# Mutating a minibinder against a Methanobrevibacter HEPN protein

The target is a HEPN domain-containing protein from Methanobrevibacter.

Target sequence: MFTKLIYENKEDLIPDSCDDRCINSTIINRSYYSAYSYSSLWLNNKYNFKVKKSWDFINDNEQYKSEHRQVIDELKYKKQFTCSNKLMECKRIRNIADYEMFHDITDKDVENCFKNMEYIIKKLKLEL

Starting minibinder: NAEERLREMLYNISSYSPGEIVYLAKGASKEIRKEVAKALAAFSREQGDSDLYNAYSKALRAL

Structure prediction before any mutation:
Amino acid sequence: MFTKLIYENKEDLIPDSCDDRCINSTIINRSYYSAYSYSSLWLNNKYNFKVKKSWDFINDNEQYKSEHRQVIDELKYKKQFTCSNKLMECKRIRNIADYEMFHDITDKDVENCFKNMEYIIKKLKLEL
Amino acid sequence: NAEERLREMLYNISSYSPGEIVYLAKGASKEIRKEVAKALAAFSREQGDSDLYNAYSKALRAL
């Protein structure tokens, strides 16, 4: 009989330590933001590109596409198609990691985001 | 305790990944989950991240 185990379903215990999902989502988050931040800096330093604020607090609406999407698109406009695509893929996985808490993320997802981050940073450094 | 830790994380939200906060909020009370969703939505908007802003805002309205 699972009666005693049923009480565990009613306990809202938050563990003291992260499990593999929490650690993996942190790695994905840090990898994505490293690649995003470097891309934004590279675009600014090389082309004086600055993102436009996406939200107008006065009118409480979105005036421009998201700042992250502006960076991804600008990489494409500057002929950095592979970096743009890899950054967009990292962003998609990051959205799952940071919001979809019941959706599994795999070690492959972590590896892909981390390797995409390394590729982007290395590639853009060579294009300085 | 876990709720106190969540409140400290929300006070210094830029020091943590949203995934860490969401994971720890998973078993929290409805009131705490509302607080988390509101804080993460506001932070995401500040960072220009419309995808996460929309996701957290939708979650907040559903609570």

Every structure and binding outcome here was predicted by computer, and none was measured.

## Step 1: Ala55→Glu

The binder's Ala55, in helix 4, had no contacts to assign, because the starting design had no reliable placement on the target. With glutamate there, computed binding went down. The variant could not be placed either, leaving no structural explanation, and the starting design remained the current lead.

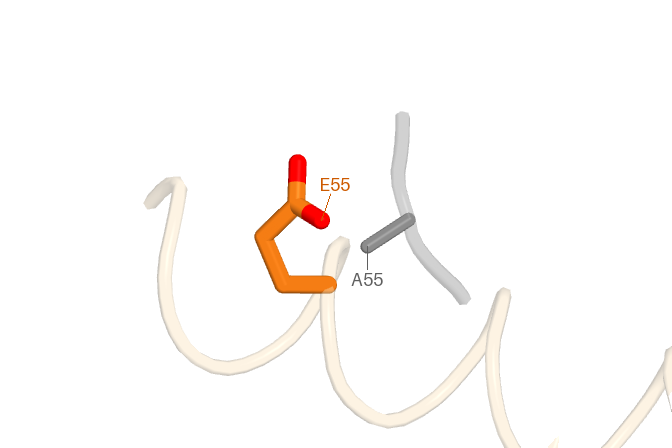
Ala55→Glu with the old binder overlaid on the new pose and no target residue near enough to draw; close-ups show old side chains in gray, new ones in orange and target residues in blue. In every panel, a dashed line is a polar contact in that particular model; the text follows the consensus of the predictions, so the two can differ.

## Step 2: Ala55→Thr

The same alanine, still without a known partner, became threonine. This was a poorer predicted binder and was dropped. Threonine's branched side chain suits helices less well than alanine, which may have mattered, but the docking remained uncertain.

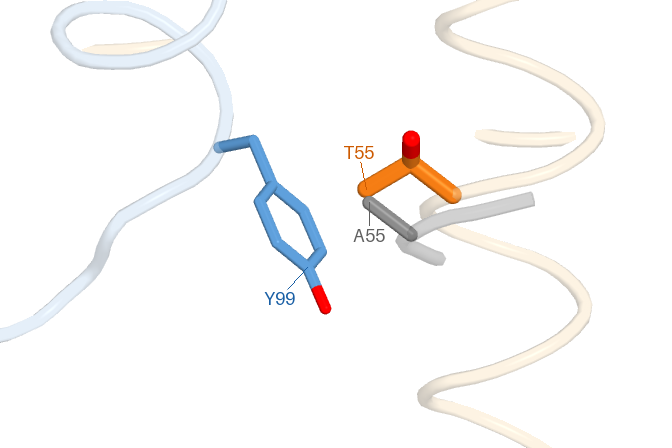
Ala55→Thr with the target's Tyr99.

## Step 3: Gly48→Ser/Tyr56→Gln

The binder's loop residue Gly48 and Tyr56 in helix 4 changed together, neither having established contacts. Predicted affinity fell, and the pair was discarded. With no trustworthy complex before or after, the loss could not be traced to either mutation.

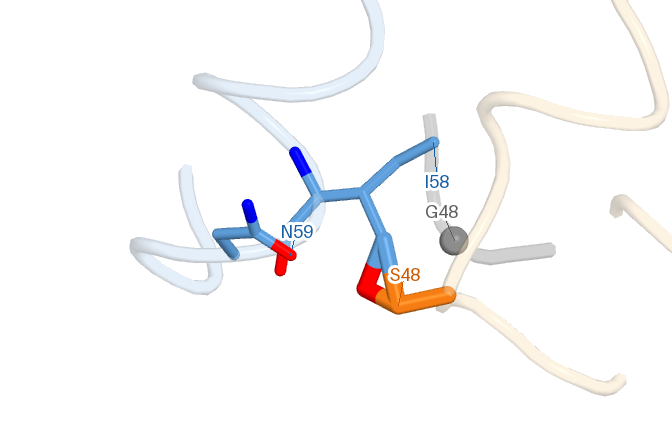
Gly48→Ser with the target's Ile58 and Asn59, the old binder overlaid on the new pose.

## Step 4: Arg33→Phe

Arg33, in the binder's helix 3, likewise had no defined partner. Phenylalanine made predicted binding stronger, and this variant became the current lead.

The binder now had a credible position, with Phe33 resting against the target's Met101. An aromatic ring is a natural partner for methionine's flexible, nonpolar side chain, so the pairing plausibly helped anchor the complex.

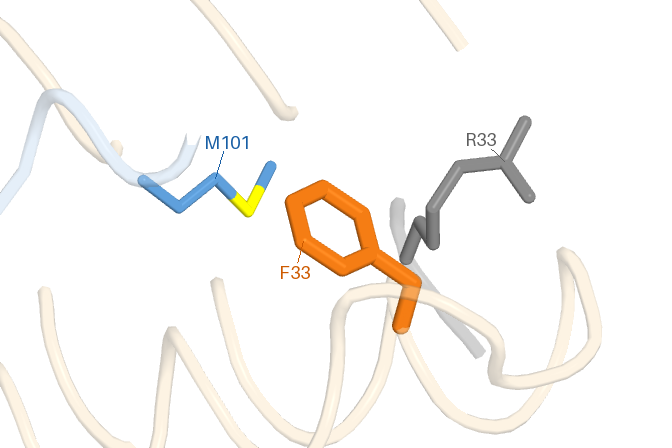
Arg33→Phe with the target's Met101.

## Step 5: Ala55→Tyr

In the current lead, Ala55 lay against the target's Tyr99 and hydrogen-bonded to it through the backbone. Tyrosine in its place sent computed binding sharply down and was rejected. The binder lost its defined position, perhaps because a long, rigid ring could not fit so close to Tyr99.

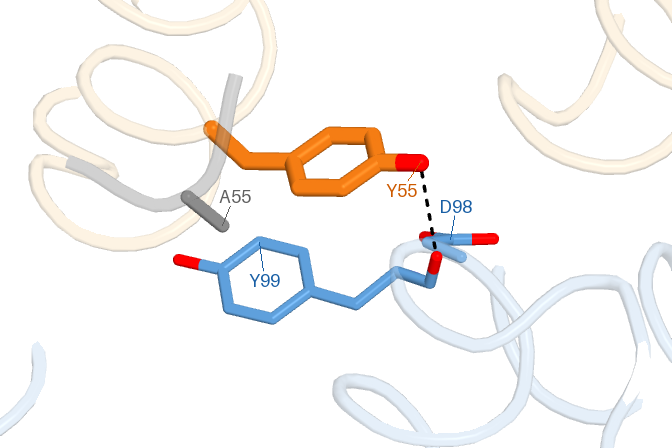
Ala55→Tyr with the target's Asp98 and Tyr99.

## Step 6: Ala55→Glu

Glutamate was tried again, this time replacing an alanine known to touch the target's Tyr99 in the model. Predicted affinity fell, so alanine stayed. No dependable complex emerged. A carboxylate may be hard to accommodate beside that ring, with the target's acidic Asp98 next door.

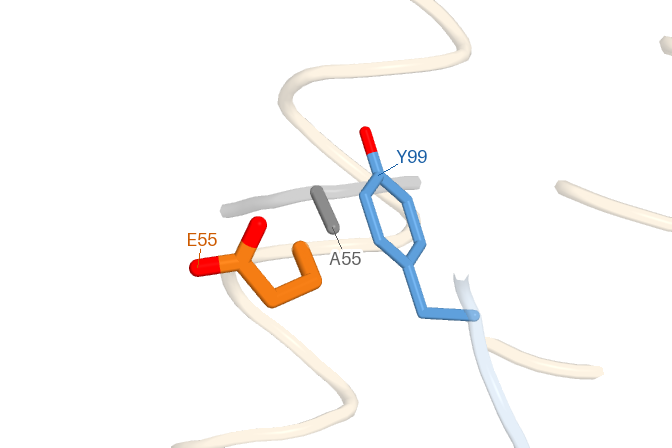
Ala55→Glu with the target's Tyr99.

## Step 7: Leu24→Arg

Leu24, in the binder's helix 2, made no consistent contact with the target. The arginine variant was a much poorer predicted binder and was set aside. Its placement became uncertain, which the contacts do not explain; the leucine may have been supporting the binder's own fold.

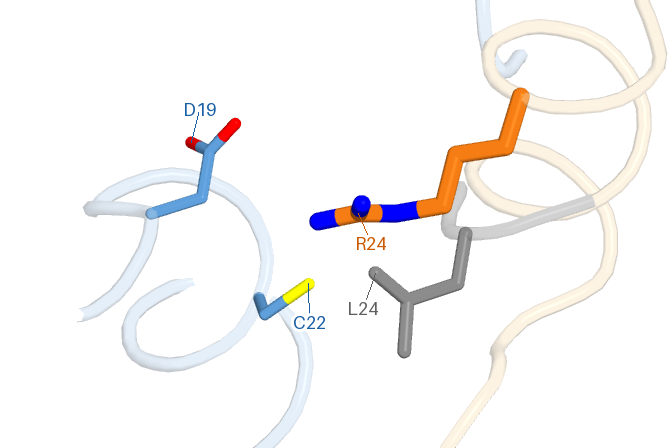
Leu24→Arg with the target's Asp19 and Cys22, the variant overlaid on the earlier pose.

## Step 8: Tyr23→Asp/Leu52→Pro

The binder's Tyr23, in helix 2, leaned on the target's Arg21 and Cys22, while Leu52, in helix 4, lay against the target's Arg94 and Asp98. Predicted binding was far weaker after the double mutation, which was not kept.

The model no longer settled on an interface. Aspartate lacks tyrosine's broad packing surface and proline can distort a helix, so either could have been responsible.

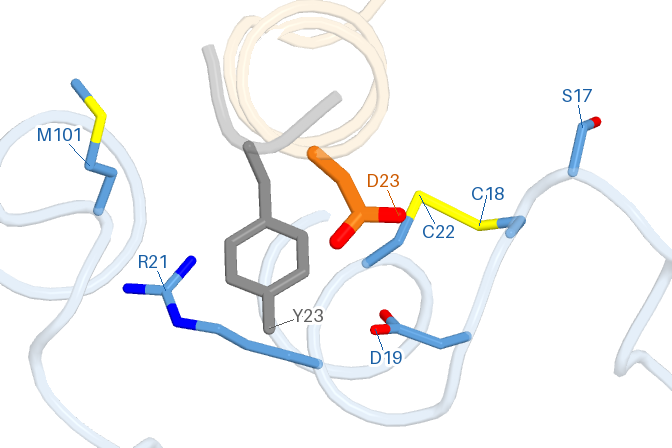
Tyr23→Asp with the target's Ser17, Cys18, Asp19, Arg21, Cys22 and Met101.

## Step 9: Val22→Met

Val22, in the binder's helix 2, touched the target's Met101. With methionine, predicted affinity rose, and the mutation joined Phe33 in the current lead.

Met22 kept the Met101 contact and also reached the target's Tyr99. Its longer, flexible side chain probably covered nonpolar surface that valine was too short to span.

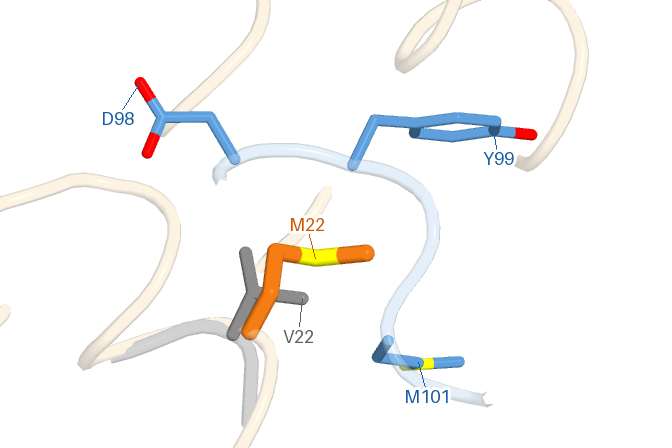
Val22→Met with the target's Asp98, Tyr99 and Met101.

## Step 10: Ala55→Leu

The binder's Ala55 still had its packing and backbone hydrogen bond with the target's Tyr99. Leucine produced a far better predicted binder and was carried forward.

Leu55 preserved both interactions and added packing against the target's Asn95. The surroundings shifted too. The binder's Ser50 switched its hydrogen bond from the target's Glu62 to Glu67, and its Asp51 switched from the target's Asn95 to Ser66. The binder's Tyr53 met the target's Phe57, while its Arg45 lost a salt bridge to the target's Asp60.

Leucine likely supplied what glutamate, threonine and tyrosine had not: a medium-sized, wholly nonpolar side chain that sits comfortably in a helix.

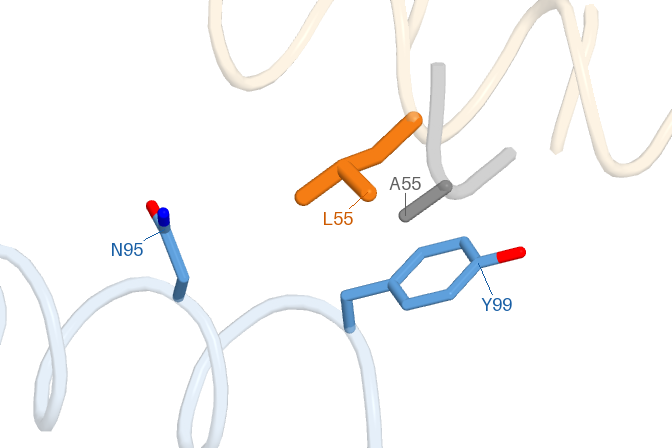
Ala55→Leu with the target's Asn95 and Tyr99.

## Step 11: Tyr23→Gln/Leu52→Arg

The binder's Tyr23 now hydrogen-bonded to the target's Asp19 and rested against Asp19, Arg21 and Cys22. Its Leu52 remained against the target's Arg94 and Asp98. Computed binding dropped steeply with this pair, and the current lead stood.

The variant had no convincing docking. Glutamine gave up the aromatic surface, and arginine brought positive charge toward the target's Arg94, but their effects could not be separated.

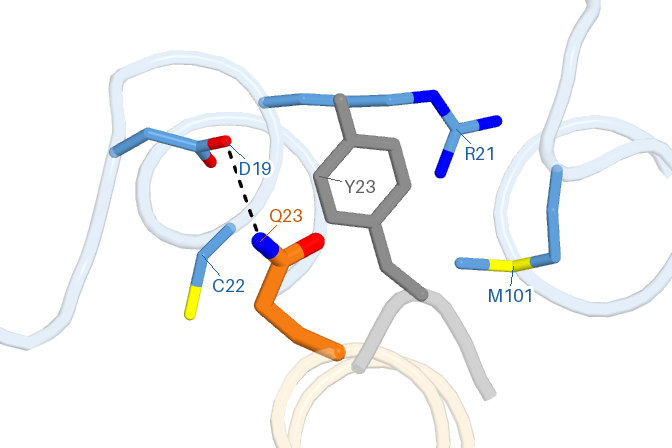
Tyr23→Gln with the target's Asp19, Arg21, Cys22 and Met101.

## Step 12: Glu20→Gln

Glu20, in the binder's helix 2, touched the target's Cys22 and hydrogen-bonded to Thr26. Predicted binding was essentially unchanged with glutamine, so glutamate was retained.

Gln20 kept the Cys22 contact but lost the hydrogen bond. The binder's Leu24 also reached Cys22, while its Tyr53 left the target's Phe57. Neither the charge nor the hydrogen bond at position 20 appeared essential.

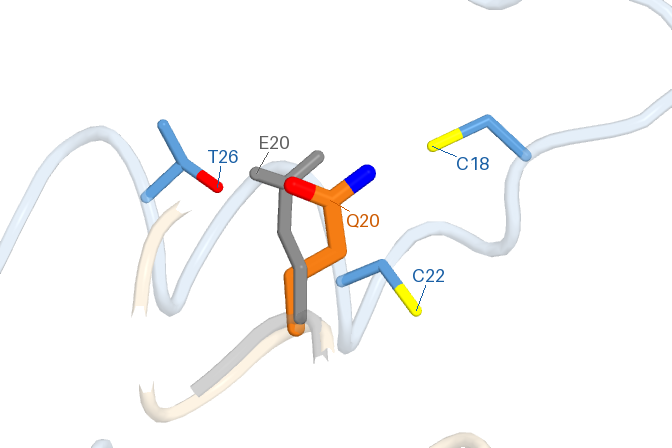
Glu20→Gln with the target's Cys18, Cys22 and Thr26.

## Step 13: Asp49→Ile

Asp49, in the loop before the binder's helix 4, formed a salt bridge with the target's Arg94, hydrogen-bonded to Tyr33 and lay against His68. Predicted affinity fell heavily with isoleucine, which was rejected.

The complex lost its defined arrangement. Isoleucine's side chain can form neither a salt bridge nor a hydrogen bond, so it probably left this polar site unsatisfied.

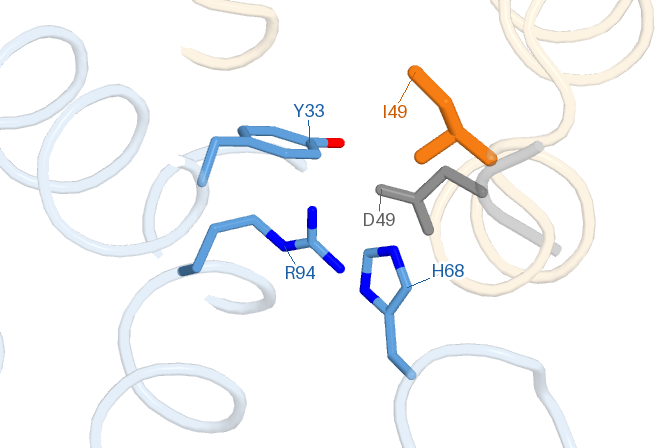
Asp49→Ile with the target's Tyr33, His68 and Arg94, the variant overlaid on the earlier pose.

## Step 14: Leu52→Tyr

The binder's Leu52, nestled against the target's Arg94 and Asp98, was changed on its own. The result was a much poorer predicted binder, and leucine stayed.

No reliable placement survived. Together with the proline and arginine variants, this suggested a snug space suited to a compact aliphatic side chain, though only tyrosine was tested alone.

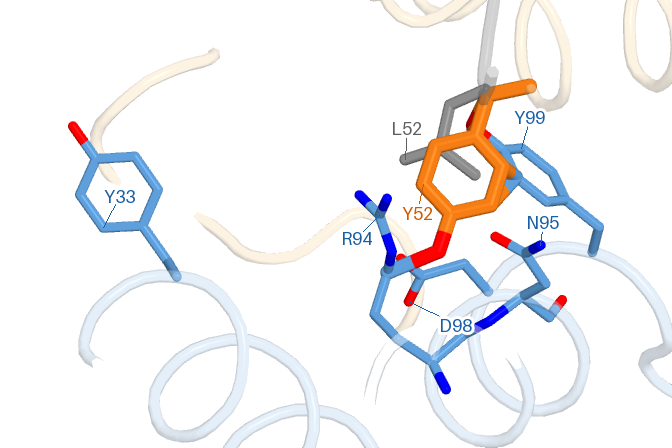
Leu52→Tyr with the target's Tyr33, Arg94, Asn95, Asp98 and Tyr99.

## Step 15: Asn1→Gln/Asp49→Ser

Asn1, at the binder's flexible tip, had no lasting target contact, whereas Asp49 engaged the target's Tyr33, His68 and Arg94. Computed binding went far down, and neither mutation was kept.

The binder again lacked a settled position. Ser49 was the likelier cause, although it was not isolated: serine is polar, but shorter than aspartate and, like isoleucine, has no charge to pair with Arg94.

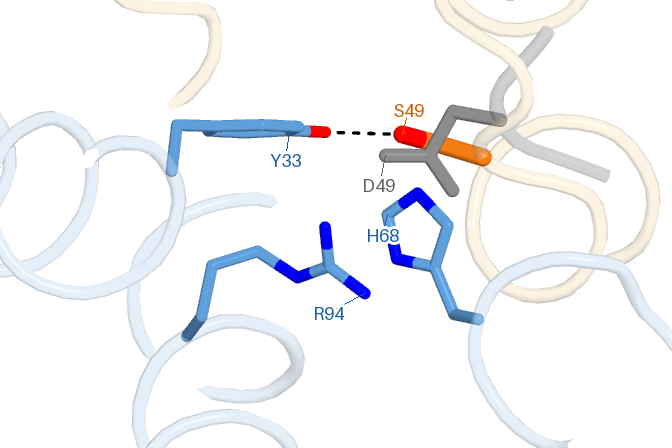
Asp49→Ser with the target's Tyr33, His68 and Arg94.

## Step 16: Ala37→Leu/Gly48→Ser

Ala37, in the binder's helix 3, had no regular target partner, and the loop residue Gly48 only grazed the target's Glu67 and His68. Predicted binding was stronger, and both mutations entered the current lead.

Leu37 still made no consistent contact, and Ser48 only brushed the same residues. Elsewhere, the binder's Tyr23 left the target's Asp19 for Cys18, its Leu24 reached the target's Cys22, and its Leu55 lost the backbone hydrogen bond to the target's Tyr99. These shifts do not clearly explain the gain. Better internal packing or a steadier loop is possible, but neither mutation can take the credit alone.

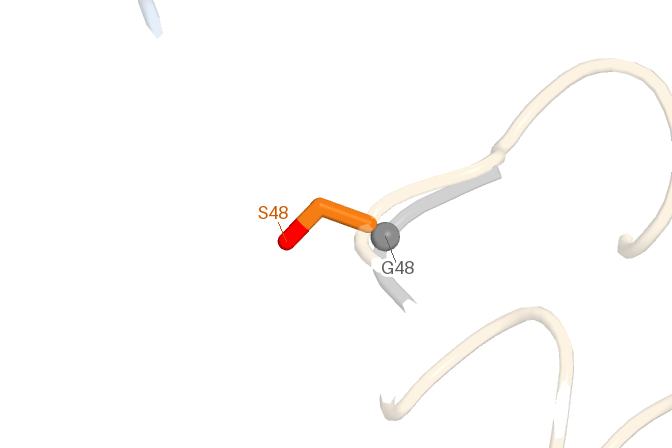
Gly48→Ser, with no target residue near enough to draw.

## Step 17: Asn54→Trp

Asn54, in the binder's helix 4, rested on the target's Trp55. Predicted affinity held about level with tryptophan, and the mutation was not adopted.

Trp54 only skimmed the target's Tyr64. The binder's Ser50 gained hydrogen bonds to Tyr64 and, through the backbone, to the target's Glu67, but lost the one to the target's Ser54. The binder's Tyr23 and Leu24 slipped off the target's Cys18 and Cys22, respectively. The large ring seemed to rearrange contacts without finding a pocket.

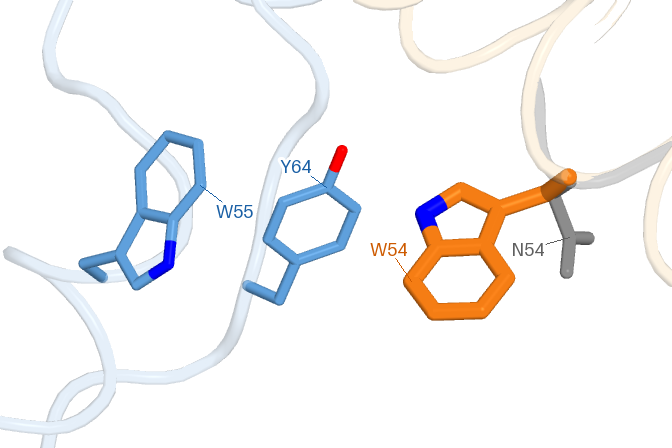
Asn54→Trp with the target's Trp55 and Tyr64.

## Step 18: Tyr53→Leu

The binder's Tyr53, in helix 4, lay against the target's Trp55 and Phe57. Computed binding hardly moved with leucine, and the current lead was kept. Leu53 made no sustained target contact, suggesting that this aromatic packing contributed little.

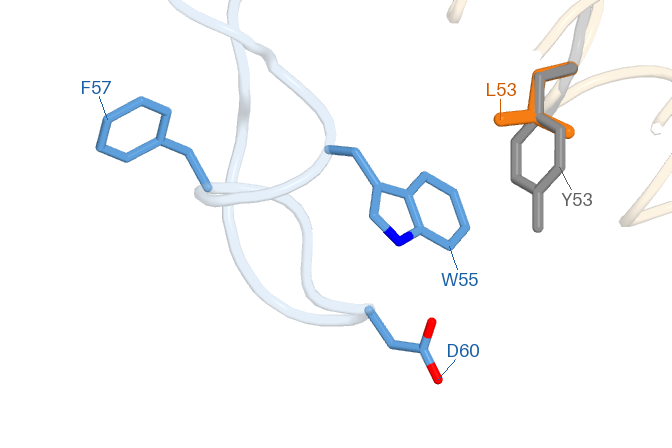
Tyr53→Leu with the target's Trp55, Phe57 and Asp60.

## The resulting design

The best design came from step 16 and carried Val22→Met/Arg33→Phe/Ala37→Leu/Gly48→Ser/Ala55→Leu. It was a far better predicted binder than the start, with a confidently modelled interface.

Final sequence: NAEERLREMLYNISSYSPGEIMYLAKGASKEIFKEVLKALAAFSREQSDSDLYNLYSKALRAL

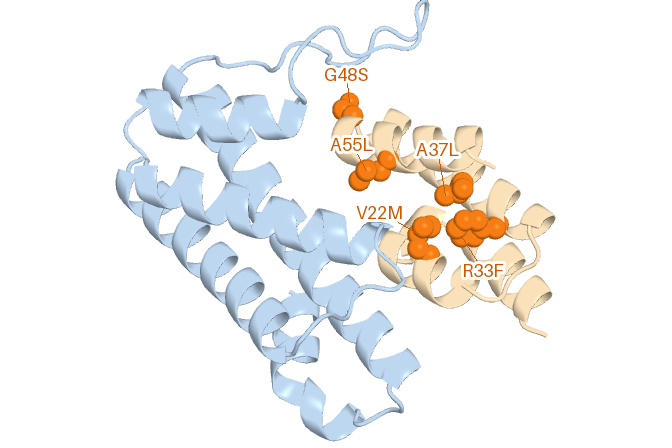
The final complex, with the target in pale blue, the binder in pale orange and side chains that differ from the start as orange spheres.

## What this target wants from a binder

The predictions favored nonpolar cover for the target's Tyr99 and Met101. On the binder, that meant phenylalanine at 33 against Met101, leucine at 55 against Tyr99, and methionine at 22 spanning both. The binder's Tyr56 also lay against Tyr99 and hydrogen-bonded to the backbone of the target's Asp98, though it was never changed alone.

They also favored aspartate at binder position 49, facing the target's Arg94 and Tyr33, and leucine at 52, against the target's Arg94 and Asp98. Tyrosine at 23, beside the target's Arg21 and Cys22, looked worth preserving, and Leu37 with Ser48 helped as a pair, but that evidence came only from double mutations.

The models argued against removing the binder's Asp49 carboxylate, putting tyrosine at 52 or 55, glutamate or threonine at 55, or arginine at 24. Binder positions 20, 53 and 54 each tolerated the substitution tried, with no predicted gain.